Designing a minibinder against a Blautia YozE SAM-like domain-containing protein

Target sequence: MPDYESYGIMVKEYSENQIAVIGEWIRKNIRPGRLISEYDSCALKQLLEIDTGICLTNDTVKEAMLLAGFRPECSRDENWRFRILLVREINENPNPFFNWLMGAEYADGTPEGDFISDVSHDFRFPVFADHGIIRGYLENEDAYEETLDAFERLWAEYEK

Starting binder, 64 residues: SPEEQQARANEGNKELLLSMAEAIVDSSGLSDEELEQLKADFRAFVKQNPQLAETAAEYEPYLQ

Predicted complex (target, then binder):
Amino acid sequence: MPDYESYGIMVKEYSENQIAVIGEWIRKNIRPGRLISEYDSCALKQLLEIDTGICLTNDTVKEAMLLAGFRPECSRDENWRFRILLVREINENPNPFFNWLMGAEYADGTPEGDFISDVSHDFRFPVFADHGIIRGYLENEDAYEETLDAFERLWAEYEK
Amino acid sequence: SPEEQQARANEGNKELLLSMAEAIVDSSGLSDEELEQLKADFRAFVKQNPQLAETAAEYEPYLQ
């Protein structure tokens, strides 16, 4: 049984079975990630409701996420954002950019070849993310313009 | 060729896994929260790349 009595919401509003289903959904579908997900607490609520049929509030989802070990970027926000990846994102793109990139052939010493080498040694790289998330990651890491340009050229090749 | 592309991808994926493992083993620059997040990332990556399971097994004691 989850130890969340200090929060008080779920034990008052849901059966033990419903609480277990909510927790299991989070454990199965949500992974830690390096970037802020597009799915805030309101969007996570909607996904959970669709998948499980359990009607939730935003506050209930926040409590469930805390109990599963996920912390928000800013707990003062009305809708919480998290550094997470959803398994749904992975399943919806079976050949994400990173998988394509690791197989691409570019000469050592070119900007593209250097980018691939750097990424393969970057344990923080968002390996299952789409263009905007990866671009944001590179900008947050203060990547040089040459690196960003190489990324855009590689992304263009990936999309061909 | 598709075979060369897959072999290259396997090598790159292995390099990334080992980079994650090195950061888990020598985690002095990581907060407790970052370390637990990295361990979860490691497990998720192995799940997506089952060919790496044998390599990953060496690091199981550090994932606890």

The site on this YozE SAM-like protein combines helical residues, including Phe98, Asn99, Met102, Ile116, Ser120 and His121, with loop residues such as Glu105, Phe123, Arg124 and Phe128. All structures and outcomes here are computed, and none is confirmed by experiment. Each trial changes the best binder so far, called the incumbent. Initially this is the starting design, which has no reliable placement on the target.

Trial 1 makes p.Gln37Ala + p.Asp41His in binder helix 2, where no contacts can yet be assigned. Predicted affinity is about the same, so the start stays. His41 rests on target Phe128 and Ala37 grazes target Ile50, apparently too little to anchor the binder.

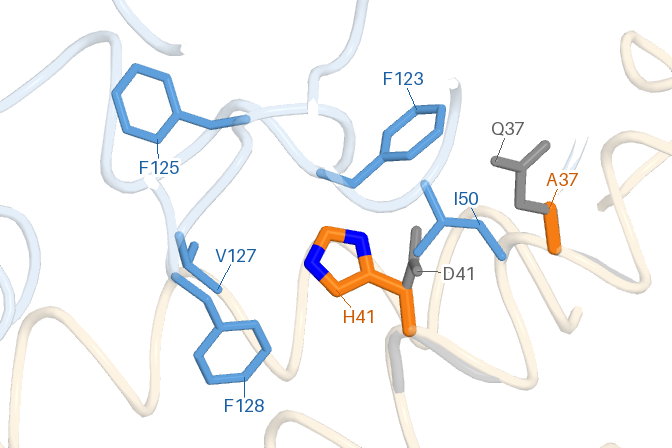
Changes p.Gln37Ala + p.Asp41His near target Ile50 and Phe128, with the old binder overlaid on the new pose, old side chains gray, new ones orange and target residues blue. Dashes in these pictures mark polar contacts in a single prediction; only those that persist from model to model count as bonds in the text.

Trial 2 applies p.Met20Phe + p.Asp41Glu, one in each of helices 1 and 2, to the same unplaced binder. The modelled interaction gets weaker. No dependable pose emerges, so contacts cannot explain why.

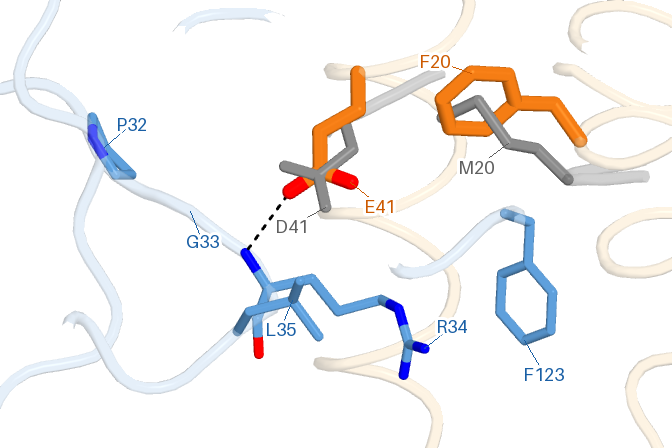
Changes p.Met20Phe + p.Asp41Glu with target Pro32, Arg34 and Phe123.

Trial 3 puts p.Gly12Arg + p.Leu16Ala into helix 1, again without prior contacts. Predicted affinity is far higher, and this becomes the incumbent. Arg12 hydrogen-bonds to the backbone of target Met102 and Ala104 while lying against Met102 and Ile116. Ala16 forms a backbone-to-backbone hydrogen bond with target Ser120. Arginine plausibly supplies an anchor while the smaller alanine lets the helix approach, but their contributions are not separated.

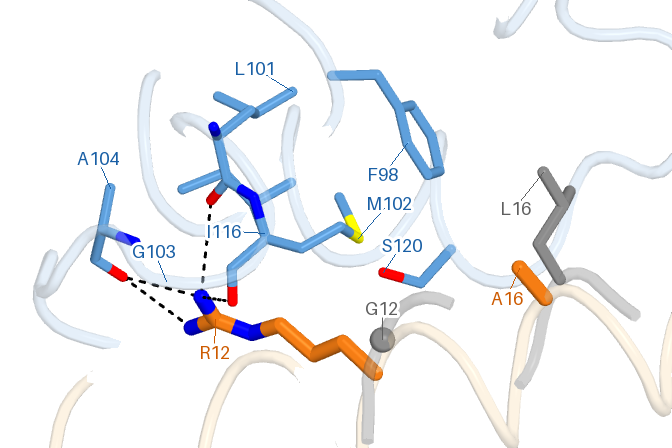
Changes p.Gly12Arg + p.Leu16Ala with target Met102, Ala104, Ile116 and Ser120.

Trial 4 tests p.Arg8Met + p.Asn13Tyr + p.Asp41Phe. In helix 1, Arg8 forms a salt bridge with target Glu105 and bonds to the Gly103 backbone, and Asn13 touches target Met102. Asp41 skims target Phe128. The modelled interaction gets much weaker, and the pose becomes uncertain. Losing the charge pair or crowding Met102 with tyrosine could be responsible.

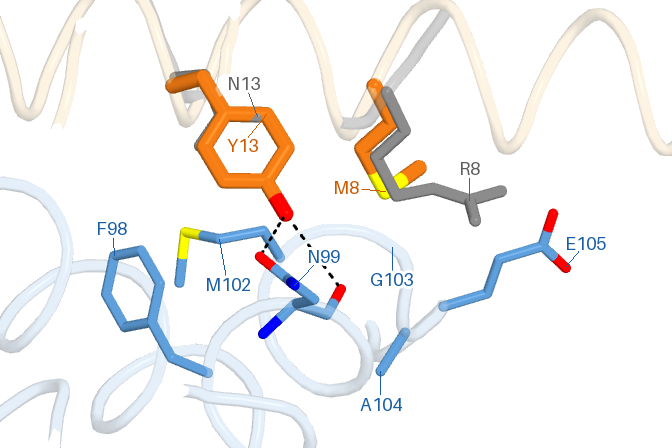
Changes p.Arg8Met + p.Asn13Tyr with target Met102, Gly103 and Glu105.

Trial 5 makes p.Gln5Ser + p.Arg12Tyr + p.Gln37Asn. Besides Arg12 at target Met102, this replaces Gln5, against target Gly103, and Gln37, bonded to the backbone of target Pro32 and Gly33. Predicted affinity is far lower, with no trustworthy pose. Tyrosine probably cannot reproduce arginine's backbone bonds, and the other replacements shorten the binder's reach.

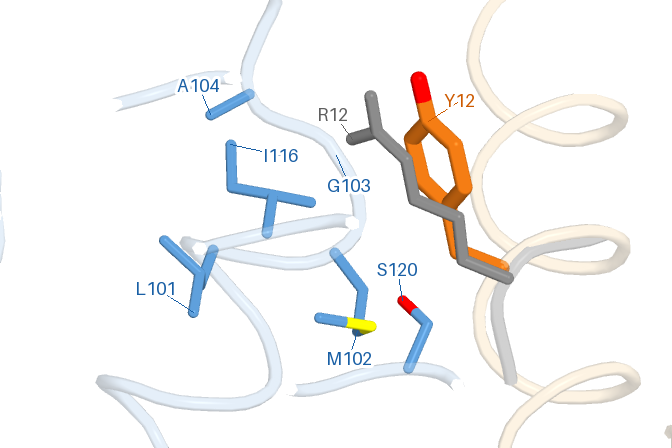
Change p.Arg12Tyr, overlaid on the earlier pose, with target Met102, Ala104 and Ile116.

Trial 6 tries p.Ala9Ile + p.Arg12Lys + p.Met20Asn. Ala9 and Arg12 both engage target Met102, and Met20 lies on target Phe123. The modelled interaction weakens sharply, leaving the binder unplaced. Lysine keeps the charge but lacks arginine's broad hydrogen-bonding head. A branched residue at 9 or a polar one at 20 may also hurt.

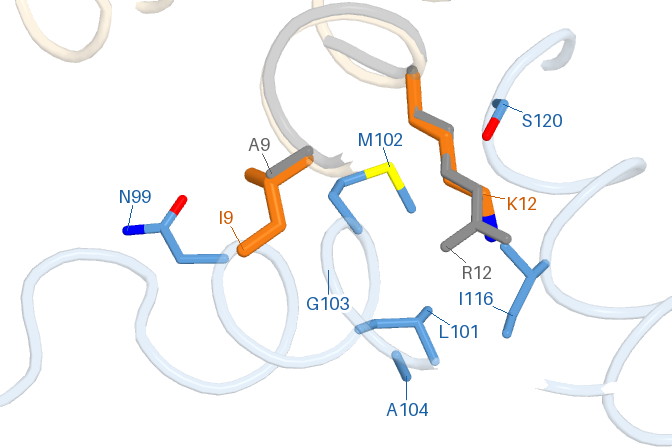
Changes p.Ala9Ile + p.Arg12Lys, overlaid on the earlier pose, with target Asn99 and Met102.

Trial 7 introduces p.Gln5Arg + p.Arg8His + p.Leu38Phe, replacing residues that meet target Gly103, Glu105 and Phe123, respectively. Predicted affinity is much lower, and placement is unreliable. Histidine, shorter and mostly neutral, likely forfeits the salt bridge, while phenylalanine may crowd target Phe123.

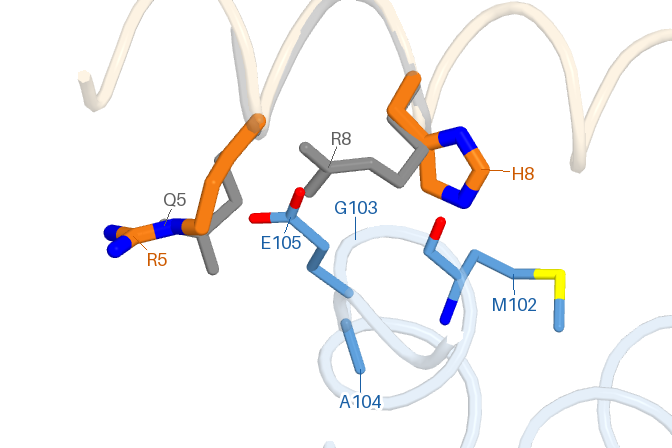
Changes p.Gln5Arg + p.Arg8His, overlaid on the earlier pose, with target Gly103 and Glu105.

Trial 8 combines p.Gln5Asn + p.Glu34Trp + p.Ala44Leu. Gln5 touches target Gly103, while in helix 2 Glu34 pairs with target Arg124 and Ala44 meets target Phe128. The modelled interaction is essentially unchanged, and the incumbent stays. Trp34 lies across target Arg31, Pro32 and Arg124, Leu44 reaches target Glu89 as well as Phe128, and binder Asp41 pairs with target Arg31. These gains may offset the lost salt bridge and Asn5's fainter contact.

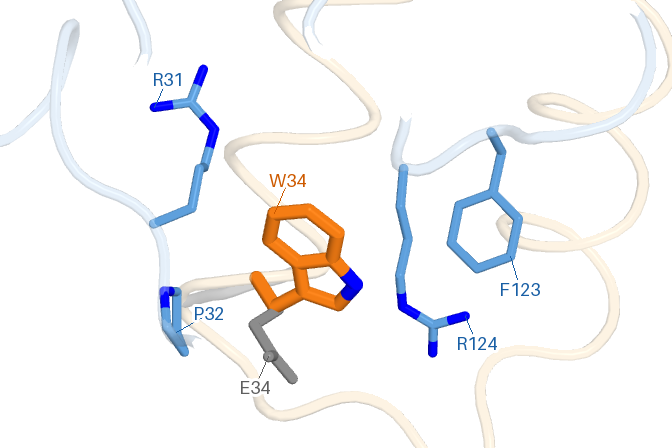
Change p.Glu34Trp, old binder overlaid on the new pose, with target Arg31, Pro32 and Arg124.

Trial 9 makes p.Ala16Ser + p.Ala23Val, at helix 1 alanines facing target Ser120 and Phe123. Predicted affinity is lower. Both contacts persist, but binder Ser19 loses its hydrogen bonds to the backbone of target His121 and Phe123. Even slightly larger side chains may disturb a neighbour's close fit.

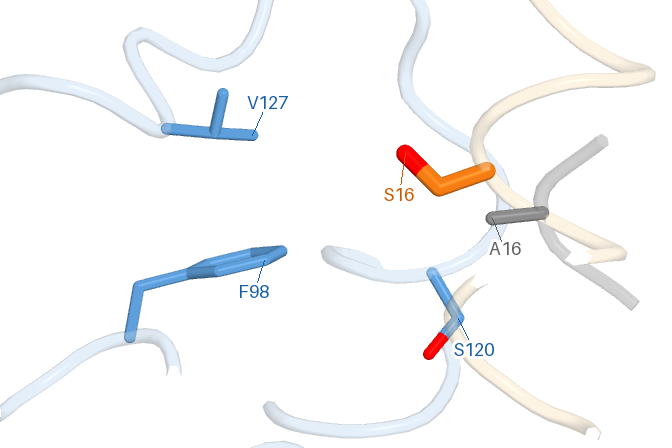
Change p.Ala16Ser with target Phe98, Ser120 and Val127.

Trial 10 tests p.Ser19His + p.Gln37Thr + p.Asp41Gln. Ser19 and Gln37 bond to the target backbone, whereas Asp41 only brushes target Phe128. Predicted affinity holds level, and the changes are not kept. In a shifted pose, His19 touches target His121 and Thr37 target Ile50, without the old bonds, and Ala16 loses its bond too. New bonds may compensate: Gln41 to the backbone of target Phe123 and Phe125, and binder Glu15 to target His121.

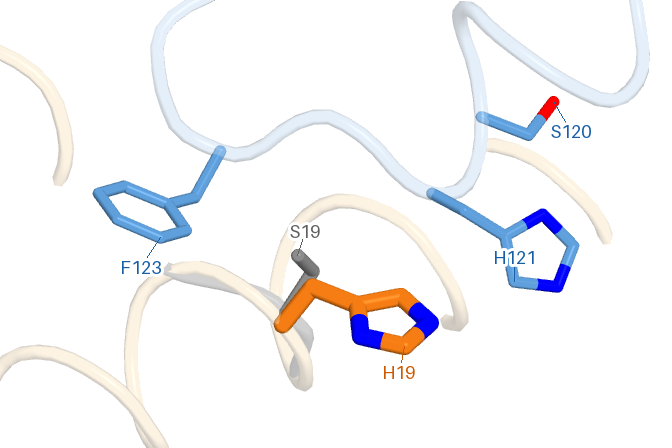
Change p.Ser19His, old binder overlaid on the new pose, with target His121 and Phe123.

Trial 11 pairs p.Arg12Tyr + p.Glu34Leu, replacing the arginine at target Met102 and Ala104 and the partner of target Arg124. The modelled interaction gets far weaker, with no settled pose. Tyrosine at 12 has now accompanied two collapses, suggesting that arginine matters, though neither trial isolates it.

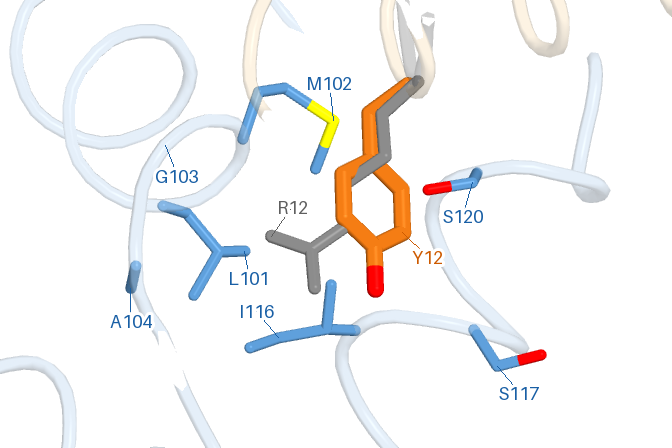
Change p.Arg12Tyr, overlaid on the earlier pose, with target Met102, Ile116 and Ser120.

Trial 12 makes p.Glu15Tyr + p.Asp41His + p.Phe45Tyr. Glu15 grazes target Ser120 and His121, Asp41 grazes target Phe128, and Phe45 sits against target Phe98 and Val127. Predicted affinity comes out lower. The tyrosines keep their predecessors' partners, but the pose moves, bringing His41 to target Ile90 and binder Lys47 into a salt bridge with target Glu92. The added contacts do not explain the loss; perhaps Tyr45's hydroxyl suits its nonpolar surroundings poorly.

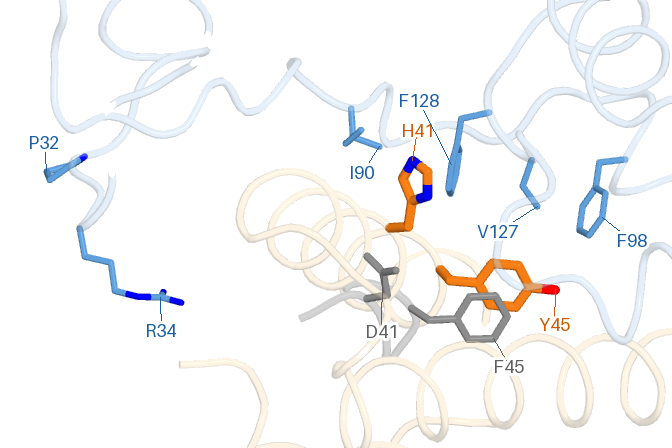
Changes p.Asp41His + p.Phe45Tyr with target Ile90, Phe98 and Val127.

Trial 13 tries p.Arg8Ser + p.Ala9Lys + p.Ser19Gln. Arg8 pairs with target Glu105, Ala9 meets target Met102, and Ser19 bonds to the backbone of target His121 and Phe123. The modelled interaction gets stronger, giving a new incumbent. The pose shifts, and Lys9 bonds to the backbone of target Asn99 while stretching along Asn99, Met102 and Gly103. Ser8 has no steady partner, Gln19 keeps only packing contacts, and binder Ala16 reaches target Phe98. Lysine's long chain and polar tip may outweigh the lost bonds.

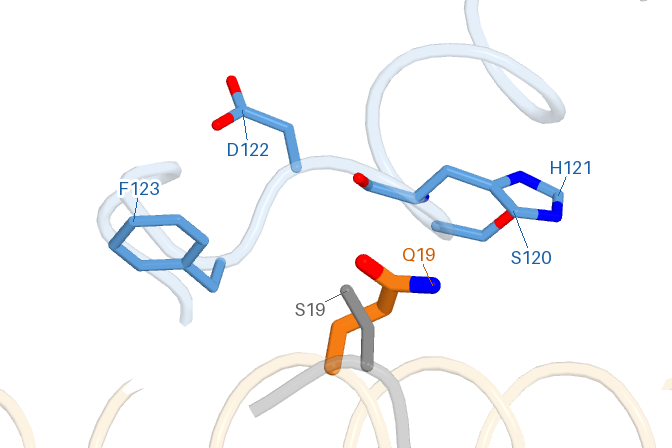
Change p.Ser19Gln with target His121 and Phe123.

Trial 14 applies p.Ser8Arg + p.Asn13Leu + p.Gln19Ser. Ser8 is unengaged, Asn13 touches target Met102, and Gln19 leans on target His121 and Phe123. Predicted affinity is higher, and this design takes over. Arg8 regains its salt bridge with target Glu105, Ser19 recovers its backbone bonds, and Leu13 gives target Met102 a nonpolar partner. Lys9 remains, so the gain may come from combining old and new contacts, from leucine, or both.

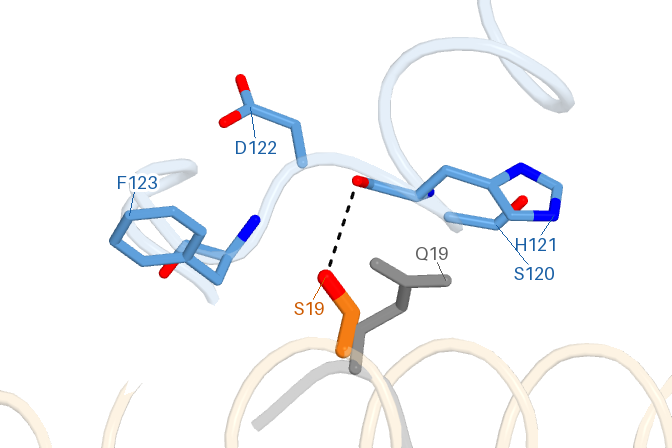
Change p.Gln19Ser with target His121, Asp122 and Phe123.

Trial 15 makes p.Ala23Lys + p.Glu33Leu. Ala23 abuts target Phe123, and Glu33 in helix 2 has no lasting contact. The modelled interaction gets weaker. In a shifted pose, Lys23 still meets Phe123 and Leu33 scarcely reaches target Phe70. As with valine earlier, extra bulk at 23 may spoil the fit.

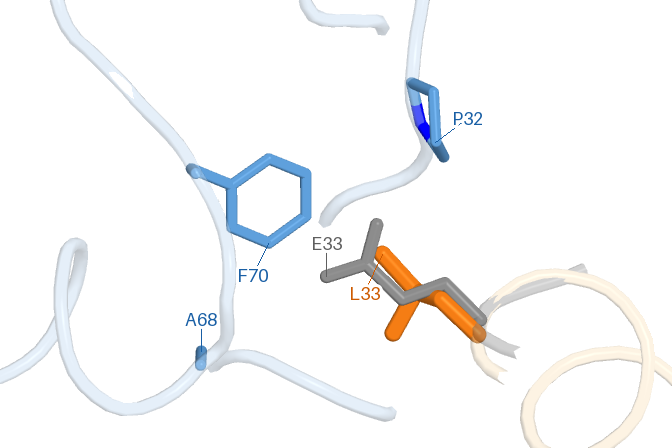
Change p.Glu33Leu, old binder overlaid on the new pose, with target Pro32, Ala68 and Phe70.

Trial 16 tests p.Glu34Lys + p.Leu38Ile, at residues contacting target Arg124 and Phe123, respectively. Predicted affinity is lower. Lys34 pairs instead with the target's Glu38, and the binder's Ile38 stays on Phe123. Since trial 8 gives up the Arg124 bridge without net cost, a positive charge near that arginine or isoleucine's different branching seems a likelier cause than the lost bridge alone.

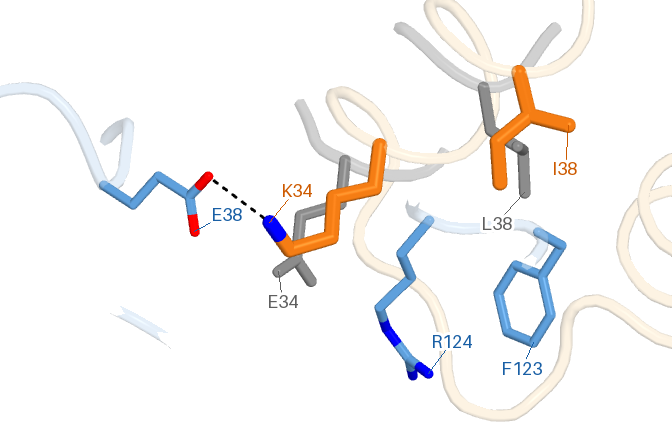
Changes p.Glu34Lys + p.Leu38Ile with target Glu38, Phe123 and Arg124.

Trial 17 introduces p.Lys9Ala + p.Leu13Tyr + p.Ser19Glu. Lys9 bonds to target Asn99, Leu13 covers target Met102, and Ser19 holds the backbone of target His121 and Phe123. The modelled interaction gets much weaker, and no reliable pose remains. Alanine at 9 is tolerated in an earlier incumbent, so suspicion falls on bulky Tyr13, also present in trial 4, or on Glu19's charge near target Asp122.

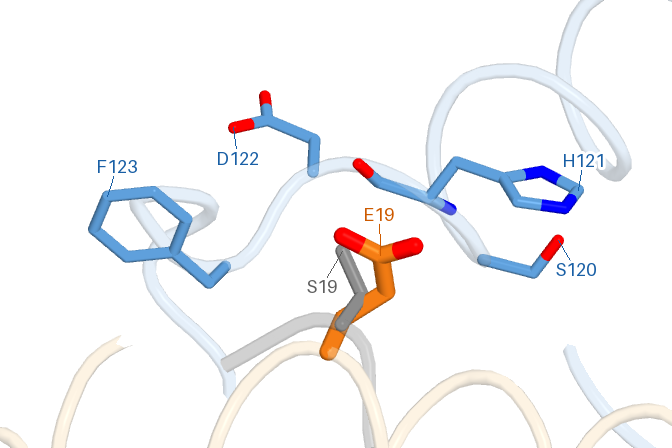
Change p.Ser19Glu with target His121, Asp122 and Phe123.

The best design comes from trial 14 and carries p.Ala9Lys + p.Gly12Arg + p.Asn13Leu + p.Leu16Ala. Its predicted affinity is far higher than the start's, and its interface is modelled with confidence.

Final sequence: SPEEQQARKNERLKEALLSMAEAIVDSSGLSDEELEQLKADFRAFVKQNPQLAETAAEYEPYLQ

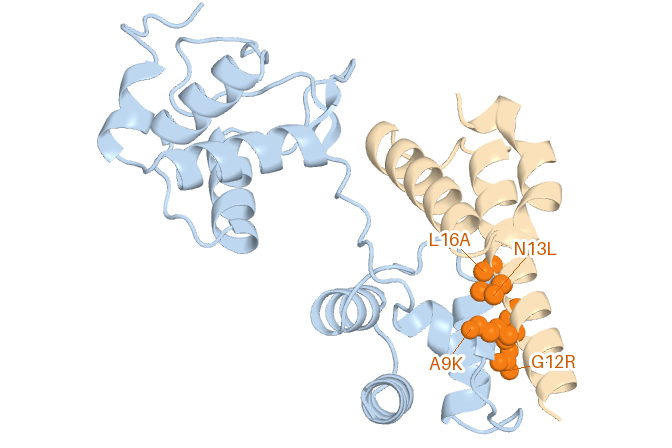
The final complex, target pale blue and binder pale orange, with side chains that differ from the start as orange spheres.

The predictions favor a binder whose first helix lies close along the target, with Arg12 bonding to the backbone of target Met102 and Ala104, Lys9 engaging target Asn99, Arg8 pairing with target Glu105, and Leu13 covering Met102. Further along, they favor small residues: alanine at 16 and 23, and serine at 19 for backbone bonds, although histidine and glutamine appear tolerable there. Nonpolar Met20, Leu30 and Leu38 surround target Phe123. From helix 2, Ala44 and Phe45 cover target Ile90, Phe98 and Phe128, Glu34 pairs with target Arg124, and Gln48 bonds to the backbone of target Asn93 and Pro94.

The predictions disfavor designs that replace Arg12, enlarge the alanines at 16 or 23, or place tyrosine at 13 or 45, glutamate at 19 or lysine at 34. Because every trial combines changes, these preferences for single positions remain inferences.